The starting design is a 92-residue minibinder with four helices and a short strand, modelled against the Toprim domain of the recombination protein RecR from Ruegeria sp.

Target sequence: GELCVVEDVADLWAMERAGVFKGRYHVLGGTLSALDAIGPEDLRIPRLVDRVSTEGVSEVILALNATIDGQTTAHYIADQLSGRVKLTSLAQGVP

Starting design: RARIQEFDIAAFRRRAEREARRELRALERRIRRGEGNIEKADLSSPDFRAYYSAVQALLSPERRSRHTALTREGRLERFRRELIAAARRILA

A model of the two together, with the target as the first chain:
């Protein structure tokens, strides 16, 4: 199945309203921030990696915001999942 | 207009690093002109957070983890010194 990674619950609701996705979500609750003492464990990223390995996840959709912090977090997650699962992203905004 | 597209890790990293370097260089130019002071700035200030975010985007996960450990331990001035040193190595 598909697993969509979002920064917060508001992003989940936006995805649900758009109707473009019917899978499950992993809500991070923030982004990596050394300044705020937020590491991967605080965003449950190890659990996300475990979910991919144990729950039959065939694709992870990275739907984080286009901010520097969001993109740094997306890159970290992508590195952790590289070679384990198909990775895609959500094109944001008006093209 | 949301669309799902293939995630190319290498291309994404190159783009993110270019943007972070551009931002960091711009911030350093402002500092040289006396338009900011990362060495004394409040850690919550917009200038410090912009600087911090740009540097973090250019660090390895191990280096970022080190910085997180410092802030968790309350060693905020050590974190500042190491962040600035990292920025200077990146731009050297």
């Amino acid at each position: 199945g598909e697993l969509c990674v979002v920064e917060d619950v508001a992003d989940l609701w936006a995805m649900e309203r758009a109707g473009v996705f019917k899978g499950r979500y992993h809500v991070l609750g923030g982004t990596l921030s050394a300044l705020d003492a937020i590491g991967p464990e605080d965003l449950r990223i190890p659990r996300l990696v475990d979910r991919v390995s144990t729950e039959g996840v065939s694709e992870v959709i990275l739907a984080l915001n286009a901010t520097i912090d969001g993109q740094t977090t997306a890159h970290y997650i992508a590195d952790q999942l590289s070679g384990r699962v198909k990775l895609t992203s959500l094109a944001q905004g008006v093209p | 207009r949301a669309r799902i597209q293939e995630f190319d890790i290498a291309a994404f990293r190159r783009r993110a690093e270019r943007e972070a370097r551009r931002e960091l260089r711009a911030l350093e130019r402002r500092i040289r002109r006396g338009e900011g002071n990362i060495e004394k700035a409040d850690l919550s200030s917009p200038d410090f957070r912009a600087y911090y975010s740009a540097v973090q985007a250019l660090l390895s996960p191990e280096r970022r983890s080190r910085h997180t450990a410092l802030t968790r331990e309350g060693r905020l001035e050590r974190f500042r010194r190491e962040l600035i040193a990292a920025a200077r190595r990146i731009l050297a």

The binder sits across three parts of the target. Its N-terminal stretch pairs with the target's backbone at L87, S89 and A91. Its first helix lies against the target helix bearing Q71, H75 and A78. Its other helices gather around target A34 and L35, with salt bridges to acidic residues nearby.

All structures and binding effects here are computed rather than measured, each outcome reflecting how a predicted interface is rated. Every trial makes substitutions in the running best binder, initially the starting design, and is compared with it.

## Trial 1: T71→V and R72→I

In the binder's third helix, T71 touches target A34 and hydrogen-bonds to its backbone. R72 does the same with target A37 and forms salt bridges with target E41 and D42. Together, T71→V and R72→I are predicted to impair binding severely. The variant cannot be placed reliably on the target. Neither new side chain can form hydrogen bonds or salt bridges, a plausible cause, though their effects cannot be separated.

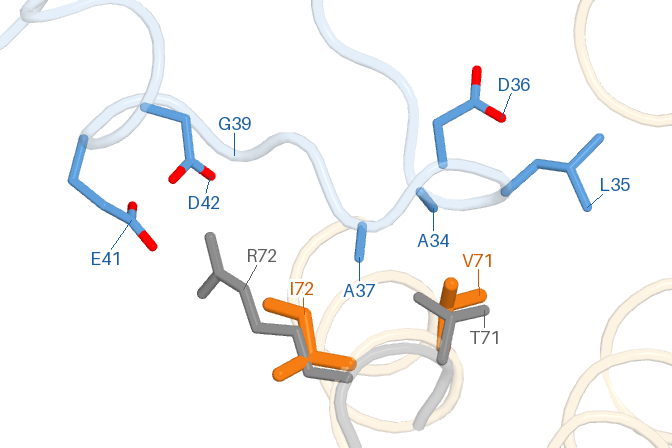
T71→V and R72→I, overlaid on the earlier pose near target A34, A37, E41 and D42, with old side chains gray, new ones orange and target residues blue. Each close-up shows one of several predicted models, with close polar atoms joined by dashes; the description keeps to bonds found in a majority of the models.

## Trial 2: R13→Y

R13, in the binder's first helix, rests against target H75. Here is the prediction for R13→Y: binding is sharply down. No dependable bound arrangement emerges, so there are no new contacts to inspect. A rigid ring may be a poor replacement for a flexible, positive side chain near target H75 and D79.

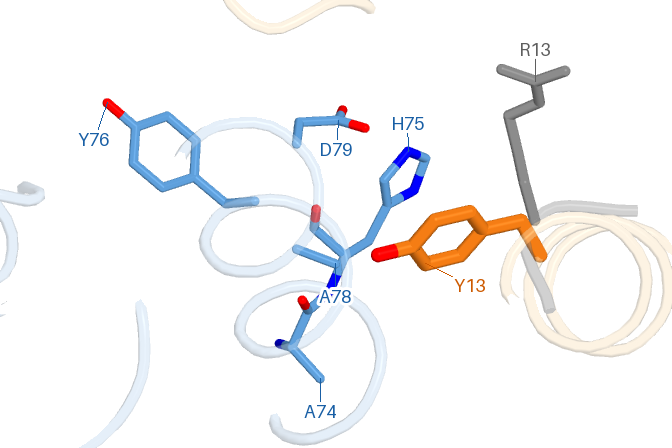
R13→Y beside target H75, A78 and D79.

## Trial 3: I4→W

I4, on the binder's strand, touches target T88. After I4→W, the binder is predicted to hold the target more tightly than the running best does. The tryptophan reaches target F21, I61 and L90, while binder I9 loses contact with target S82 and L87. The broad indole ring likely covers a hydrophobic patch beyond isoleucine's reach. W4 is carried forward.

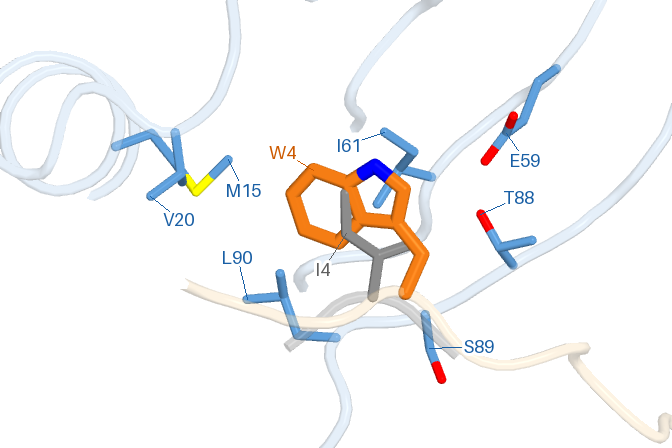
I4→W among target V20, I61, T88 and L90.

## Trial 4: Y52→W

Y52, in the binder's second helix, lies against target S33, A34 and L35 and hydrogen-bonds to the A34 backbone. Built into the running best, Y52→W loosens predicted binding. Tryptophan keeps the packing and adds target D69, but the hydrogen bond disappears. Binder W4 also gains target V20, and binder Q56 gains target L32 and T72. Losing a polar link to the backbone may outweigh these extra contacts.

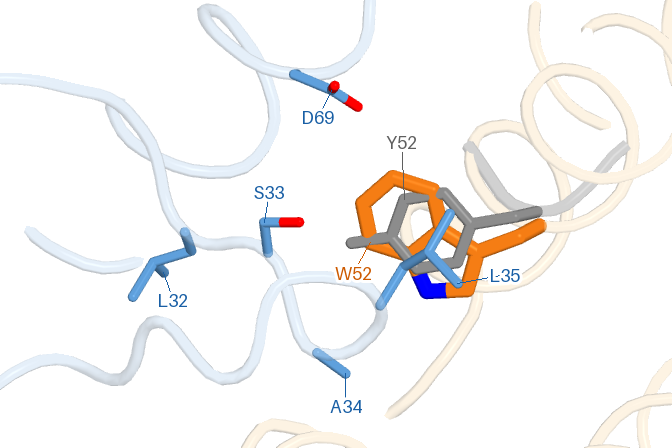
Y52→W beside target S33, A34, L35 and D69.

## Trial 5: W4→R and R49→Q

Binder W4 covers target F21, I61 and L90, while R49, in the second helix, touches target L35 and pairs with the charge of target D36. W4→R with R49→Q is expected to impair binding greatly. R4 retains target I61 and forms salt bridges with target E2 and E59; Q49 loses its salt bridge and only grazes target L35. New polar contacts from binder R13 and Y52 do not rescue the pair. Lost hydrophobic cover and the lost bridge could both contribute.

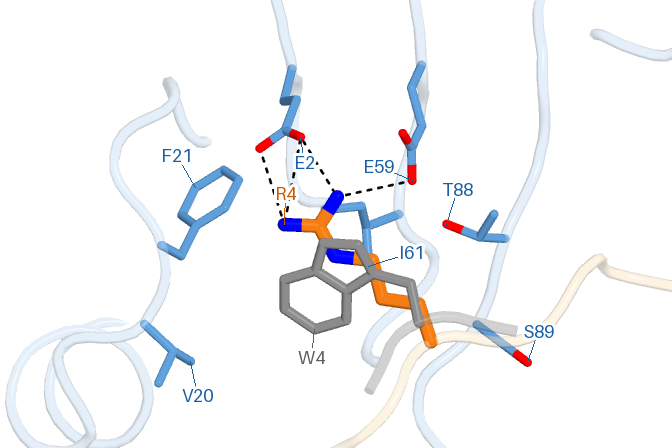
W4→R near target E2, F21, E59 and I61.

## Trial 6: W4→V

This time binder W4, lying on target F21, I61 and L90, changes alone. The computed call for W4→V is that binding is down. Valine touches target I61 and T88, and binder A2 picks up a backbone hydrogen bond with target V20. Although valine generally suits strands, it seems too small to span the patch that tryptophan covers.

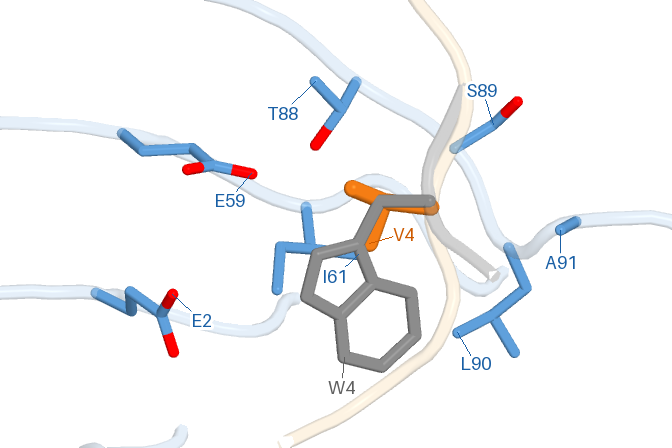
W4→V near target I61, T88 and L90.

## Trial 7: A54→F

A54, in the binder's second helix, only brushes target I68. After A54→F, the modelled binder holds on far more loosely than the running best does. Phenylalanine does settle against target I68, so the contacts do not explain the drop. The ring may be hard to fit between the binder's own helices and the target.

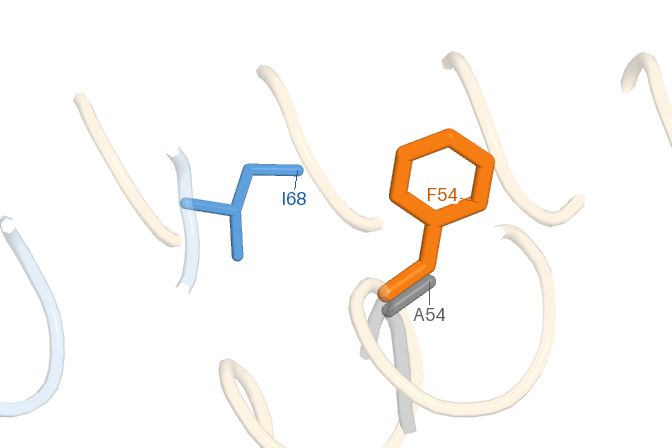
A54→F beside target I68.

## Trial 8: L43→Y

L43, in a binder loop, makes only glancing contact with target L35 in the running best. Introducing L43→Y loosens predicted binding. Tyrosine meets target L35 more fully, and binder I9 regains target S82. Neither change accounts for the result, a reminder that more contact need not mean a better interface.

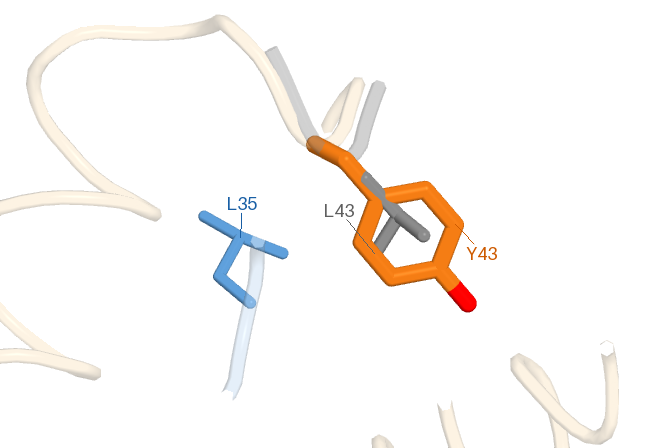
L43→Y beside target L35.

## Trial 9: F7→Y

F7, in the loop after the binder's strand, nestles among target L62, A78, L87, T88 and S89 and shares a backbone hydrogen bond with L87. F7→Y is predicted to impair binding. Tyrosine keeps all those contacts, but binder F12 loses target Q71 and H75, even as binder R13 gains a salt bridge with target D79. In this design, accommodating the hydroxyl may shift the first helix unfavorably.

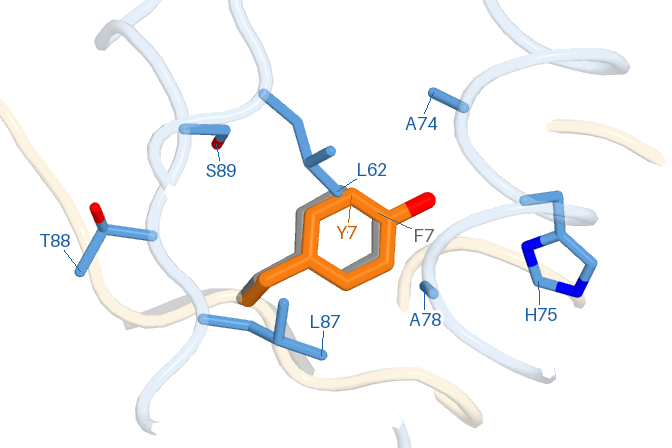
F7→Y among target L62, A78, L87 and S89.

## Trial 10: R1→F and F12→Y

R1, at the binder's tip, has no persistent target contact, whereas F12, in its first helix, lies on target Q71, A74 and H75. The prediction for R1→F with F12→Y is that binding is far down. F1 finds no steady partner, and Y12 keeps target Q71 and A74 but loses H75. Disturbed helix packing is a reasonable suspect, but neither substitution is tested alone.

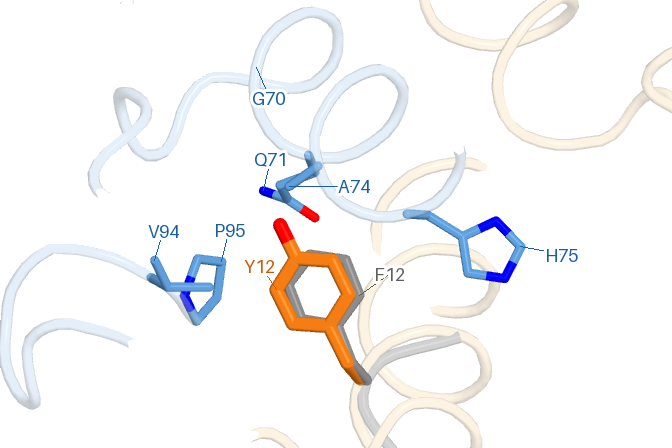
F12→Y beside target Q71, A74 and H75.

## Trial 11: F7→P

Binder F7 fills the site around target L62, A78 and L87 while bonding to the L87 backbone. After F7→P, the binder is expected to grip much more loosely than the running best does. Its position on the target becomes uncertain. Proline lacks both an aromatic ring and a backbone NH, so it could disrupt packing and strand pairing at once.

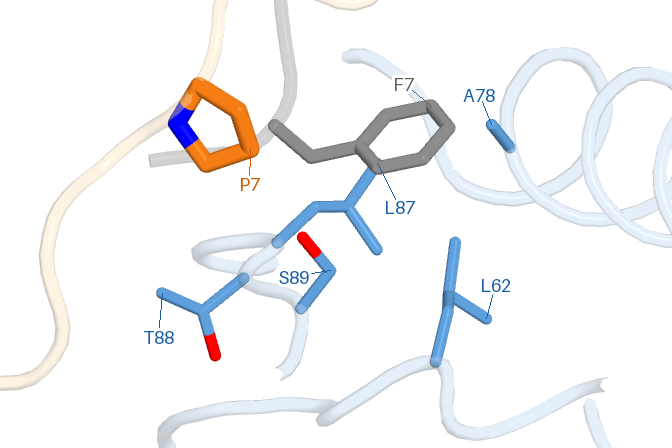
F7→P, overlaid on the earlier pose near target L62, A78 and L87.

## Trial 12: Y52→D and S65→A

Binder Y52 contacts target S33, A34 and L35, with a hydrogen bond to the A34 backbone. S65, in the binder's third helix, has no regular target partner. Engineered into the running best, Y52→D and S65→A tighten predicted binding. D52 touches target L35 and hydrogen-bonds to its backbone. Binder Q56 and F79 gain target A34, binder T68 loses it, and binder T71 gains target L35.

Aspartate is a good acceptor for backbone NH groups, and its small size may let neighbors close in. Alanine may also steady its helix, so the credit belongs to the pair. Both are carried forward.

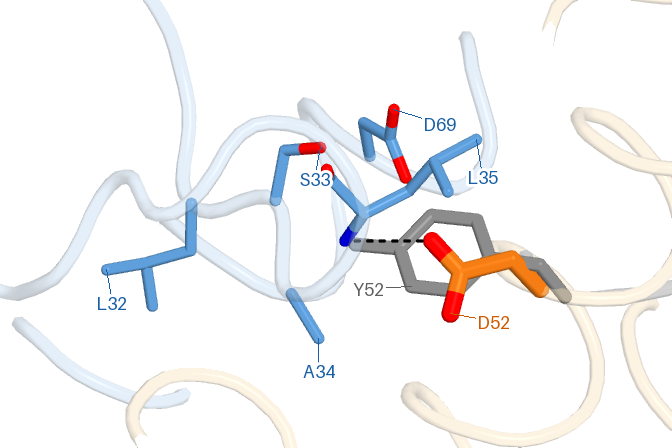
Y52→D beside target S33, A34 and L35.

## Trial 13: A16→L

A16, in the binder's first helix, scarcely reaches target Q71. A16→L is predicted to improve binding. Leucine now rests against that glutamine, likely filling a gap between the two helices with a side chain that itself favors helical structure. L16 is carried forward.

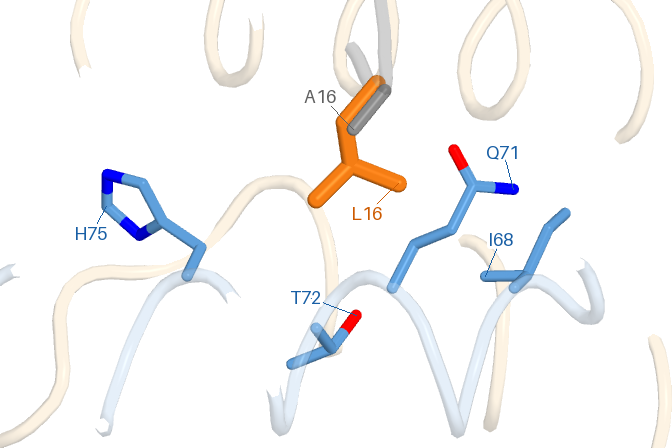
A16→L near target I68, Q71, T72 and H75.

## Trial 14: H67→V and T68→E

In the binder's third helix, H67 grazes target A34 and T68 lies against target A37. Here is the computed call for H67→V with T68→E: binding is steeply down. V67 remains peripheral, E68 contacts target A34 instead of A37, and binder R64 loses target T72. A negative charge may be unwelcome near this acidic stretch of the target, and valine may weaken the helix; either could matter.

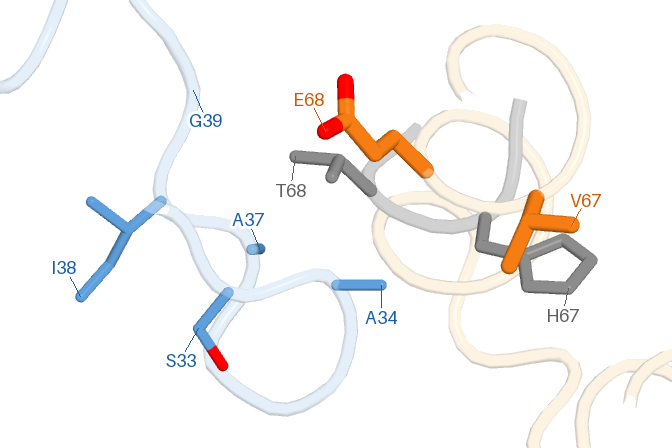
H67→V and T68→E near target S33, A34 and A37.

## Trial 15: R3→S

R3, just before the binder's strand, makes a main-chain hydrogen bond with target A91. After R3→S, the binder is predicted to hold on about as tightly as the running best does. Serine keeps the bond, though binder W4 loses a contact with target V20. A bond between backbones presumably asks little of the side chain. The running best retains R3.

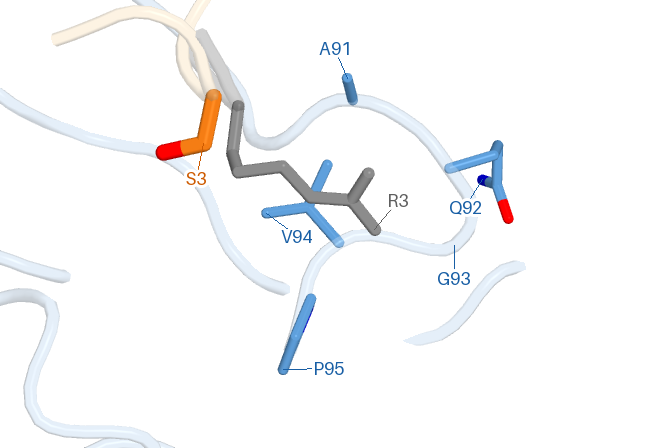
R3→S beside target A91, Q92 and G93.

## Trial 16: F7→Y and A57→T

Binder F7 occupies its site by target L62, A78 and L87, while A57, in the second helix, lightly meets target I68 and T72. Added to the running best, F7→Y and A57→T greatly loosen modelled binding. Y7 preserves the old contacts and T57 hydrogen-bonds to target T72, but binder R64 loses its contact with that residue. The branched threonine may crowd a close approach, although this trial alone cannot assign the blame.

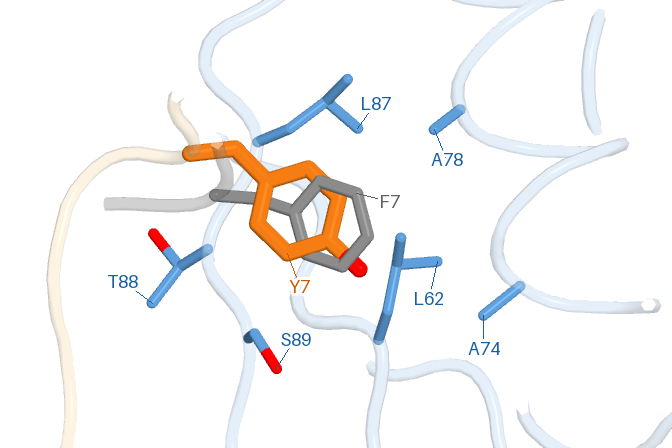
F7→Y among target L62, A74, A78 and L87.

## Trial 17: L43→G

Binder L43 skims target L35 from its loop. L43→G is expected to make little difference to binding. Glycine remains at the fringe of the same target residue, suggesting that the leucine side chain contributes little to the interface. The substitution is not carried forward.

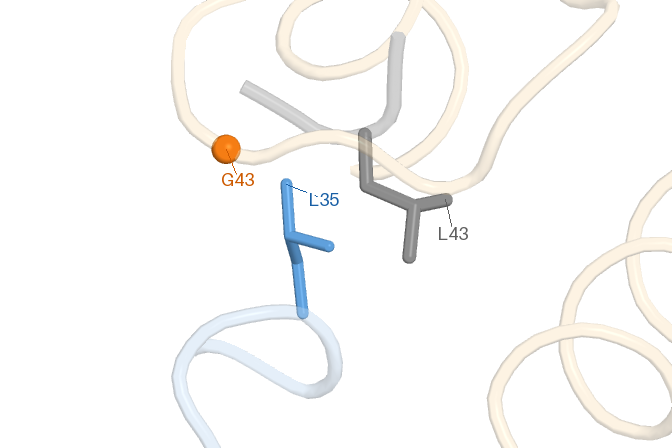
L43→G beside target L35, with the earlier binder overlaid on the new pose.

## Trial 18: R13→A and E19→K

In the binder's first helix, R13 leans on target H75, and E19 touches target I68 and hydrogen-bonds to target Q71. For R13→A with E19→K, the prediction is that binding falls sharply. The variant has no trustworthy placement. Shortening one side chain and reversing the other's charge could release the helix at two points, but their shares are unknown.

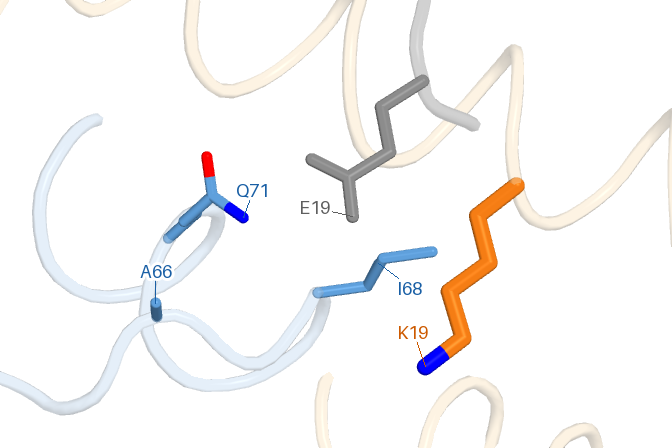
E19→K, overlaid on the earlier pose near target A66, I68 and Q71.

## Trial 19: F7→Y

Binder F7, still against target L62, A78, L87, T88 and S89, now changes alone in a design carrying D52, A65 and L16. After F7→Y, the binder is expected to hold on about as tightly as the running best does, and F7 stays. Y7 keeps the backbone bond and trades target S89 for A74. Binder F12 loses target Q71 and A74, and binder W4 loses target V20, but binder L16 gains target I68 and T72.

That leucine may cushion a shift that is costly in trial 9. The result also points to A57→T, alone or combined with Y7, as the likely trouble in trial 16.

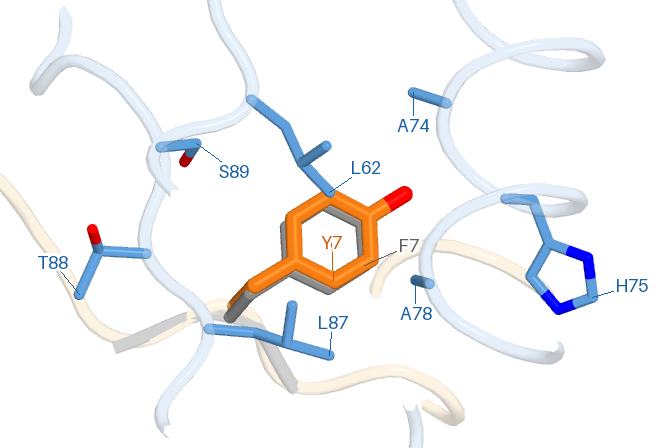
F7→Y among target L62, A74, A78, L87 and T88.

## The overall best design

The best design carries I4→W, A16→L, Y52→D and S65→A, and its predicted binding is far better than that of the starting design. Its interface is modelled with confidence.

Final sequence: RARWQEFDIAAFRRRLEREARRELRALERRIRRGEGNIEKADLSSPDFRAYDSAVQALLSPERRARHTALTREGRLERFRRELIAAARRILA

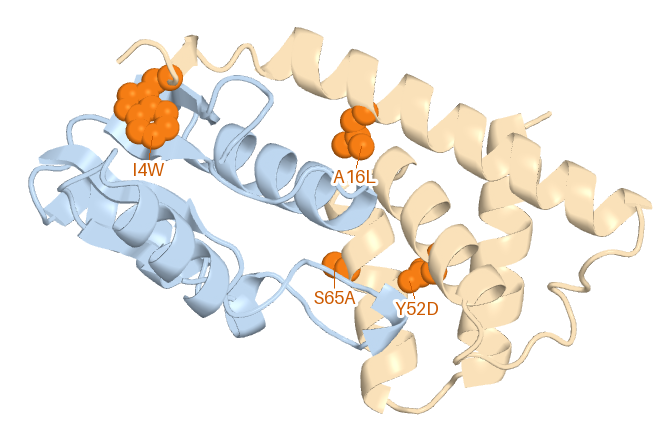
The whole final complex, with the target pale blue, the binder pale orange and side chains that differ from the start as orange spheres.

## What this target wants from a binder

Along the target's strand, the predictions favor backbone pairing through binder positions 3, 5 and 7, supported by large hydrophobic side chains. Tryptophan is the best residue tried at position 4, covering target M15, V20, F21, I61 and L90 in the final model. Phenylalanine suits position 7, where tyrosine is at best neutral and proline is strongly disfavored.

Along the target's helix, they favor leucine at binder position 16 against target Q71, with binder F12, R13 and E19 retained. The evidence for F12 and E19 comes only from paired substitutions.

Around target A34 and L35, they favor a small hydrogen-bond acceptor, binder D52, tested together with A65, amid packing from binder F48 and F79. The best design also keeps binder T71 bonded to the target's backbone and the positive R49 and R72 facing target D36 and D42, again on evidence from pairs.

Binder positions 3 and 43 tolerate smaller residues. The predictions argue against aromatic rings at positions 13, 43 and 54, tryptophan at 52, probably threonine at 57, and the combination of V67 and E68. Added bulk appears to help only where the target offers both room and a suitable surface.